Substitutions in a nanobody directed at TTC7B_2

The target was the TTC7B_2 protein from Neoptera, and the sequence used may represent a single domain of it. The site lay near the N-terminus of that sequence, on a largely helical surface that mixed charged and hydrophobic side chains.

Target sequence: MASKKGATLRIENEIDKYRGEGNWKKVIELADHLRELYPNNECLANFLSGEGKLESFLEQTPPIDANITKAKSGLVEANKYLLAAANERDKQAIVVLDAHLLLGKLHYAIGLYEEALHHYQQAELHTLTEKQLPNRSLRIVAESYAIKGTKKCSETINRKIQ

Starting nanobody (VHH, 126 residues): EVQLVESGGGLVQPGGSLRLSCAASGFTFELEDSIHWVRRAPGKGEELVARIRLRSGSTYYADSVKGRFTISADISKNTAYLQMNSLRVEDTAVYYCARTKRVPLPGGGSRIEVHWGQGTLVTVSS

All structures were computer models, and all effects on binding were predicted from them rather than measured. Residues were numbered sequentially along each chain, not by an antibody scheme. Each mutant was made from and compared with the best design so far, called the parent.

1. Assuming the binder acquired S34T/L105S, its complex with the target was predicted to be less stable. The substitutions added a methyl group to a small polar residue in CDR1 and replaced a hydrophobic CDR3 residue with a polar one. Neither the starting design nor the mutant could be placed reliably on the target, so contacts offered no explanation. The starting design remained the parent.

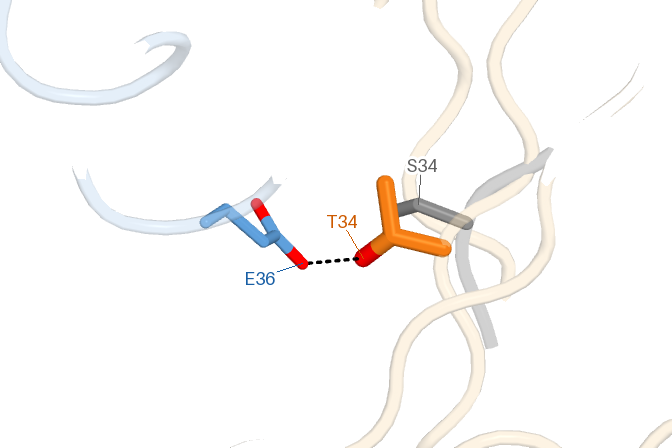
The S34T substitution near target E36, with the old side chain in gray, the new one in orange and the target residue in blue. Here and below, any dashes link polar atoms that lie close in one sampled model; only those that persist from model to model count as bonds in the text.

2. After I52L/L105S/P106G, the binder was predicted to hold the target more loosely than the parent did. I52L shifted a side-chain branch in CDR2, while the other substitutions made CDR3 more polar and probably more flexible. The binding orientation was again uncertain, leaving the cause unknown, and the substitutions were discarded.

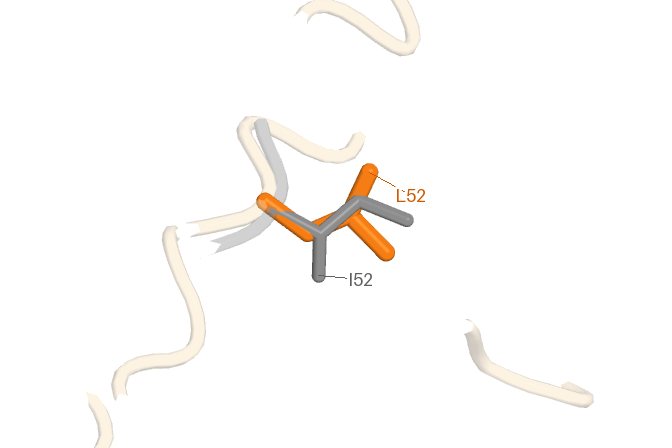
The I52L substitution, with no target residue close enough to be drawn.

3. The T100E/I112T change seemed to hurt predicted binding. Both positions lay in CDR3, which gained a negative charge and exchanged a hydrophobic side chain for a smaller polar one. With no dependable model of either complex, the loss could not be traced to a contact, and the parent was unchanged.

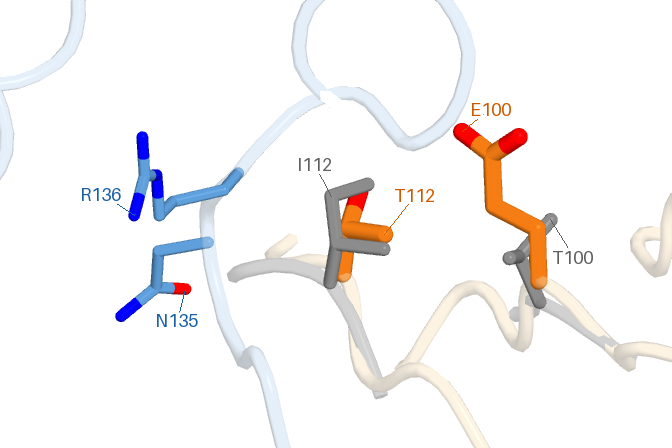
T100E and I112T with target N135 and R136, the old binder laid onto the new pose.

4. As a variant of the parent, P104R/I112Y was computed to be a far stronger binder, and it adopted a well-defined position on the target. Of the new CDR3 residues, Y112 packed against target E36, whereas R104 made no consistent contact. A tyrosine ring offers a broad face to the methylene groups of a glutamate, which suggested one source of the gain, although this mutant did not separate the two substitutions. Both were carried forward in the new parent.

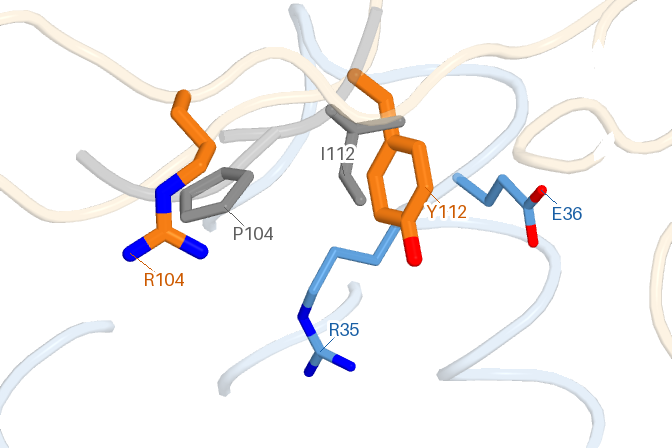
P104R and I112Y, shown with target R35 and E36.

5. The V114A mutant was expected to bind the target more weakly than the parent. In CDR3, V114 had rested against target L37 and P39, while alanine only grazed target E36. Removing the valine's methyl groups probably cost hydrophobic packing in this parent, and valine was retained.

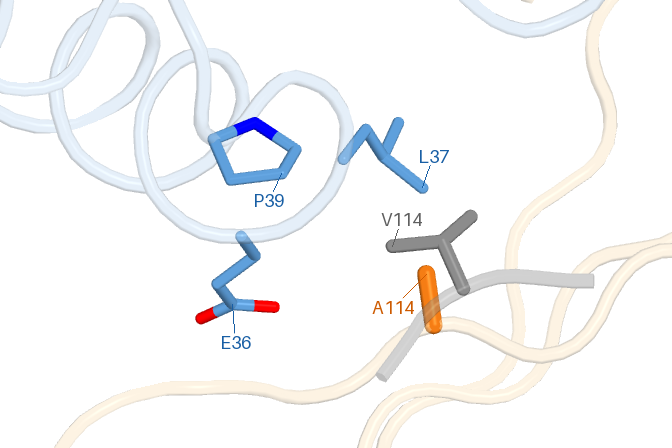
V114A, shown with target E36, L37 and P39.

6. On this prediction, Y112T made binding much weaker. Threonine still lay against target E36, as tyrosine had, and binder Y96 gained a contact with target K4. Because this was a single substitution, it showed that the tyrosine mattered and that merely reaching E36 was not enough. The larger, flatter surface of the ring was the likely difference, and Y112 was kept.

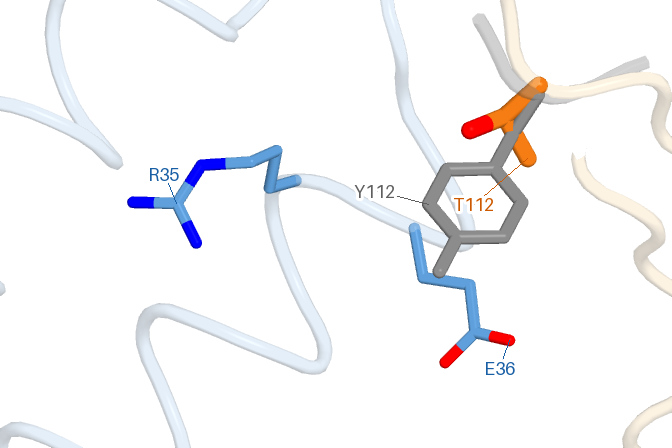
Y112T, shown with target R35 and E36.

7. Once the binder acquired E32R/S56D/Y112I, the modelled complex was far less stable, and the binder no longer had a reliable orientation. Binder E32 in CDR1 and S56 in CDR2 had made no persistent contacts, so Y112, against target E36, was the only steady interface residue replaced. Loss of its ring was a plausible cause, but the accompanying charge changes could also have contributed. The parent was retained.

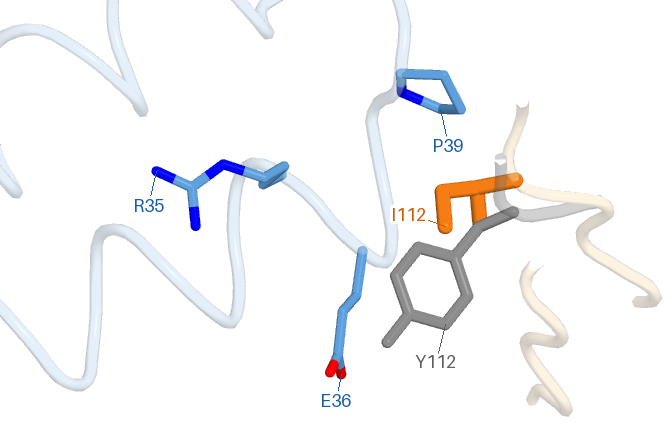
Y112I, shown with target R35, E36 and P39.

8. After R53K/Y112I, the binder's predicted hold on the target was much looser than the parent's. In CDR2, R53 had formed a salt bridge with target E36, whereas lysine found no lasting partner. I112 still packed against E36, and binder E46 gained a backbone-to-backbone hydrogen bond with target R10. That bond apparently did not make up for losing the salt bridge and the aromatic ring together, and neither substitution was kept.

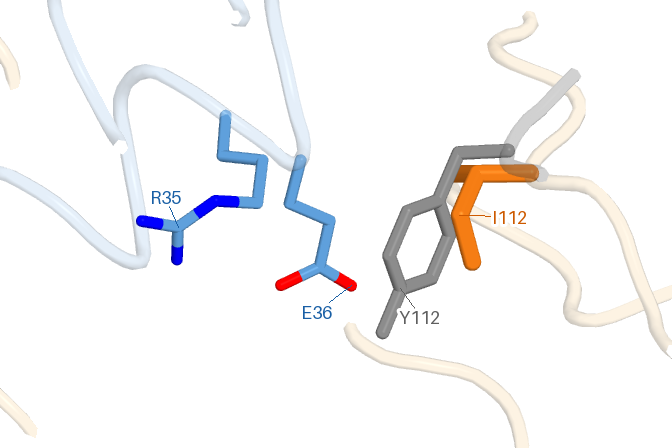
Y112I beside target R35 and E36.

9. The S34N/T100R/Y112H change appeared to hurt computed binding badly. All three original residues had met target E36: S34 in CDR1 brushed it, T100 hydrogen-bonded to it and packed against it, and Y112 lay alongside it. The mutant could not be positioned with confidence and was dropped. Although arginine complements glutamate in charge, it may have been too long for the space threonine occupied; its effect was not isolated.

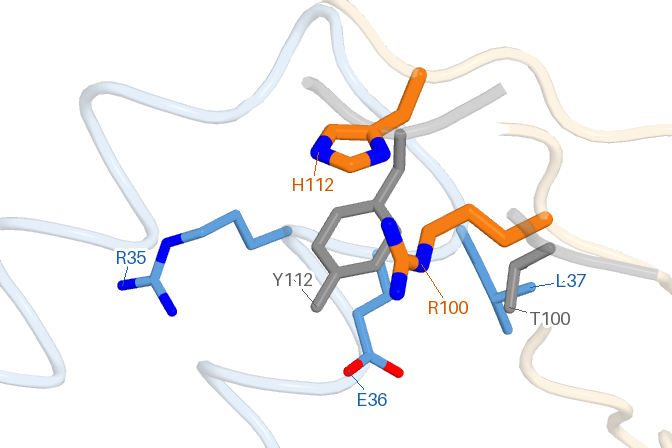
T100R and Y112H, shown with target R35, E36 and L37.

10. As a variant of the parent, E30D/Y112I was predicted to be a far weaker binder. Binder position 30, in CDR1, had no steady target contact as either glutamate or aspartate. Isoleucine kept a contact with target E36, but nearby binder V114 lost its packing against target L37. Since E30D was conservative, removal of the tyrosine was the likelier cause, perhaps through a shift in how CDR3 was seated. The parent stayed the same.

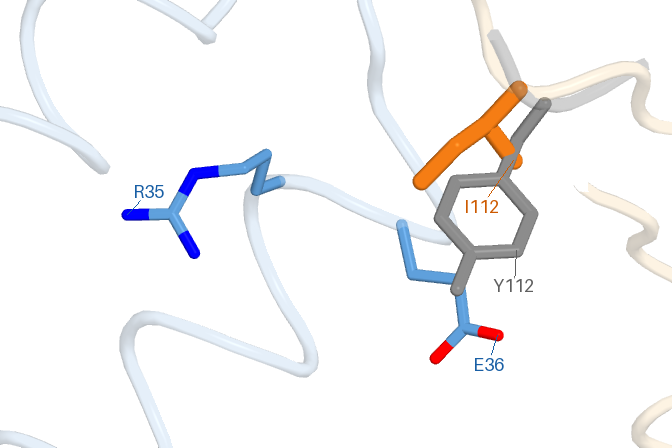
Y112I together with target R35 and E36.

11. The L31K/A50Y/V114A mutant was expected to bind more tightly than the parent. Neither CDR1 position 31 nor framework position 50 engaged the target consistently, before or after substitution. A114 only skimmed target E36 and L37, where valine had packed against L37 and P39. Elsewhere, binder L48 gained packing against target L30, and binder R51 formed a salt bridge with target E29 and a hydrogen bond to its backbone, while binder R51 and Y60 lost their packing against target H33. Because V114A alone had been unfavorable, the gain presumably depended on one or both of its companions, possibly through the bulky Y50 repositioning its neighbors. All three substitutions passed into the new parent.

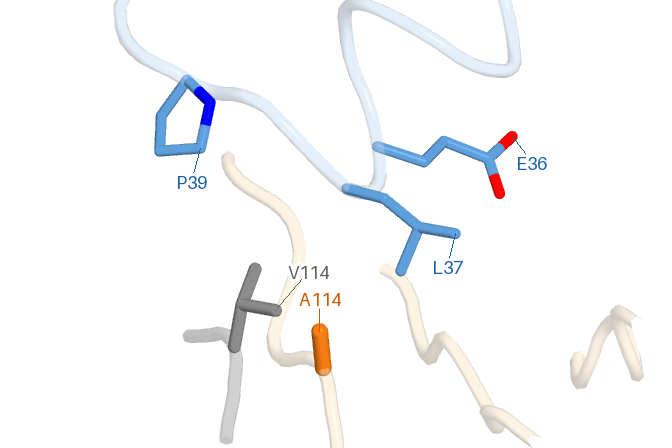
V114A beside target E36, L37 and P39.

12. On this prediction, R53K weakened binding. Arginine had formed salt bridges with target D32 and E36, and lysine kept neither. Binder R51 and Y60 returned to target H33, but R51 lost its hydrogen bond to the target E29 backbone, and binder L48 and A98 lost their packing against target L30 and L37, respectively. Positive charge alone thus seemed insufficient, probably because arginine's broad guanidinium group can span neighboring carboxylates better than lysine's amine can. R53 was retained.

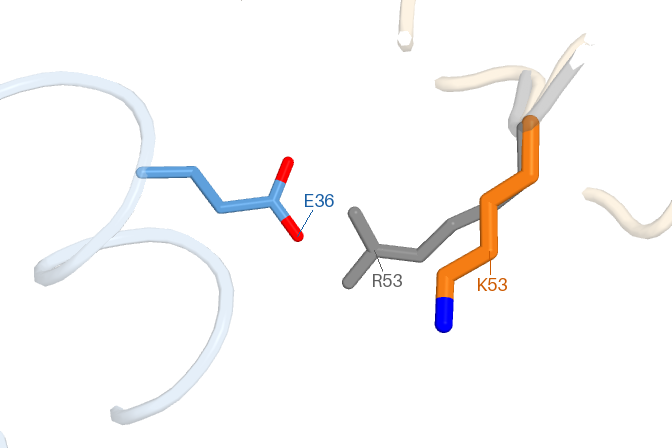
R53K with target E36, the old binder laid onto the new pose.

13. Assuming the binder acquired Y112I/A114V, the complex was predicted to be far less stable. In the parent, Y112 had packed against target E36, and A114 had lightly touched E36 and L37; the mutant had no trustworthy placement. Restoring valine, which had been preferable to alanine in an earlier parent, apparently could not offset removal of the tyrosine. Both substitutions were discarded.

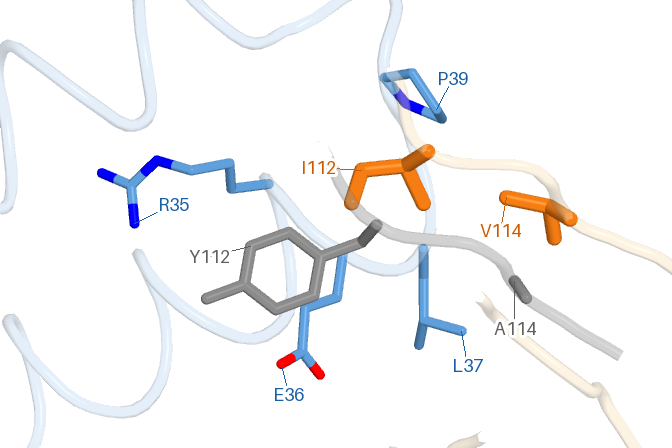
Y112I and A114V, shown with target R35, E36, L37 and P39.

14. After S34K/T100G/A114D, the binder was computed to hold the target far more loosely, and its orientation became uncertain. Glycine removed the T100 side chain, which had hydrogen-bonded to target E36 and packed against E36 and L37. Aspartate put a negative charge where A114 had bordered that same glutamate, and lysine put a long side chain where S34 had just reached it. Any of these could have disrupted the interface, and none was carried forward.

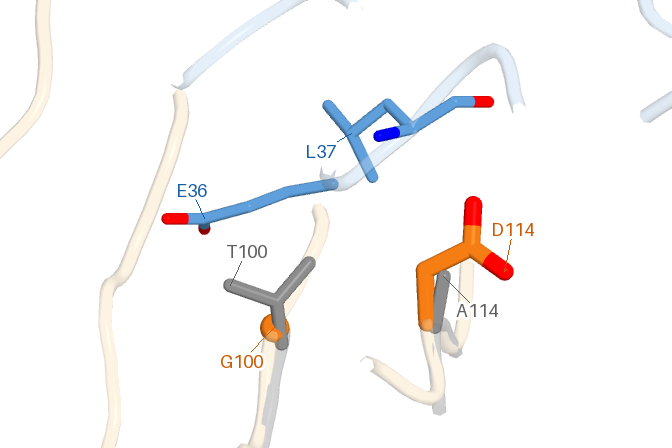
T100G and A114D with target E36 and L37, the mutant laid onto the earlier design's pose.

15. The S34T change seemed to help predicted binding. Threonine, like serine, made only glancing contact with target E36, so the contacts did not explain the gain. Its extra methyl group may have steadied CDR1. The same substitution had been part of an unfavorable pair in mutant 1, but there it accompanied L105S in a different parent. This mutant became the parent.

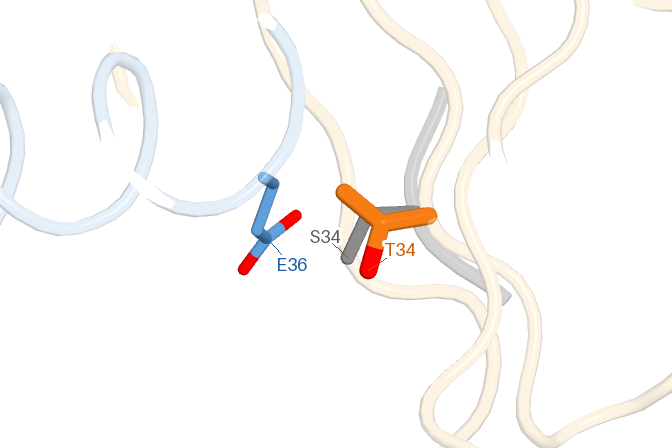
S34T, shown with target E36.

16. As a variant of the parent, T34Y/R51N/T100K was modelled as a much weaker binder and could not be seated reliably on the target. Asparagine lacked the charge with which R51 had paired with target E29, and lysine replaced the short hydroxyl-bearing side chain that T100 had presented to target E36 and L37. Tyrosine added considerable bulk where T34 had grazed E36. Lost polar contacts and crowding were both plausible causes, and the mutant was not kept.

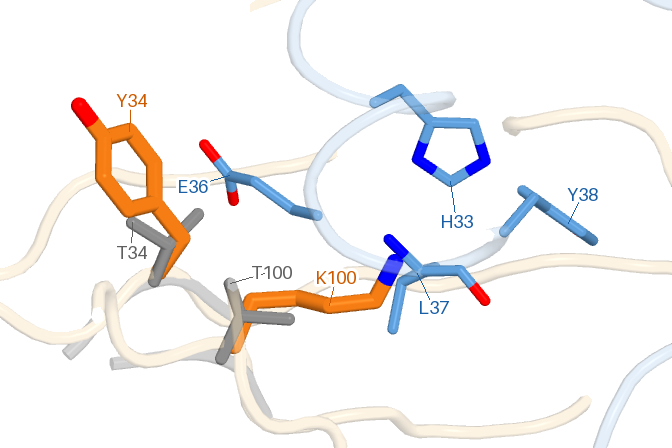
T34Y and T100K with target H33, E36, L37 and Y38, the mutant laid onto the earlier design's pose.

The best design overall was mutant 15, which carried L31K/S34T/A50Y/P104R/I112Y/V114A relative to the start. It was predicted to bind far better than the starting design, and its interface was modelled with confidence.

Final sequence: EVQLVESGGGLVQPGGSLRLSCAASGFTFEKEDTIHWVRRAPGKGEELVYRIRLRSGSTYYADSVKGRFTISADISKNTAYLQMNSLRVEDTAVYYCARTKRVRLPGGGSRYEAHWGQGTLVTVSS

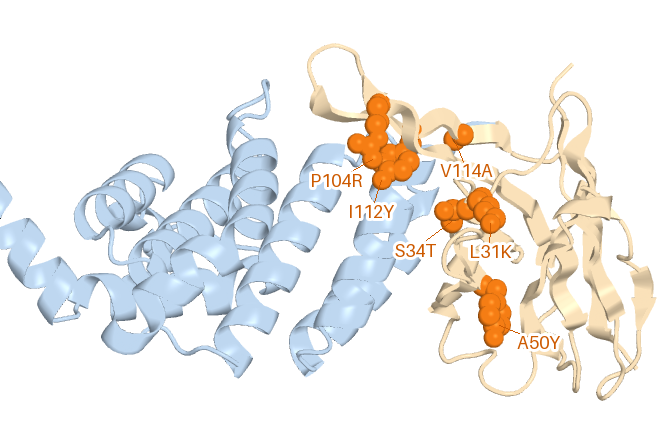
The whole final complex, with the target in pale blue, the binder in pale orange and the side chains that differ from the start as orange spheres.

The predictions favored a binder that surrounded target E36 and covered the adjacent L37. The clearest preferences were for tyrosine at binder position 112, lying against target R35 and E36, and arginine at 53, pairing with target D32 and E36. Binder T100 and H36 added hydrogen bonds to E36 and, with A98 and W116, packed against L37. At the edge of this cluster, threonine was preferred to serine at binder position 34.

The favored interface also extended across CDR2 and the framework, although these contacts were not tested individually. Binder R51 paired with target E29, binder E47 with target R10, and binder D63 with target K17 and K26, while binder L48 and Y60 supplied hydrophobic surface for target L30. Binder K31, Y50 and R104 arrived in favorable combinations but made no steady contacts, so their separate value remained unknown.

The predictions argued against threonine or isoleucine in place of binder Y112 and against lysine in place of R53. Charged residues or glycine at binder position 100, and residues larger than threonine at 34, appeared only in unfavorable mutants, always alongside other substitutions. Alanine at 114 was unfavorable alone and was favored only together with L31K/A50Y.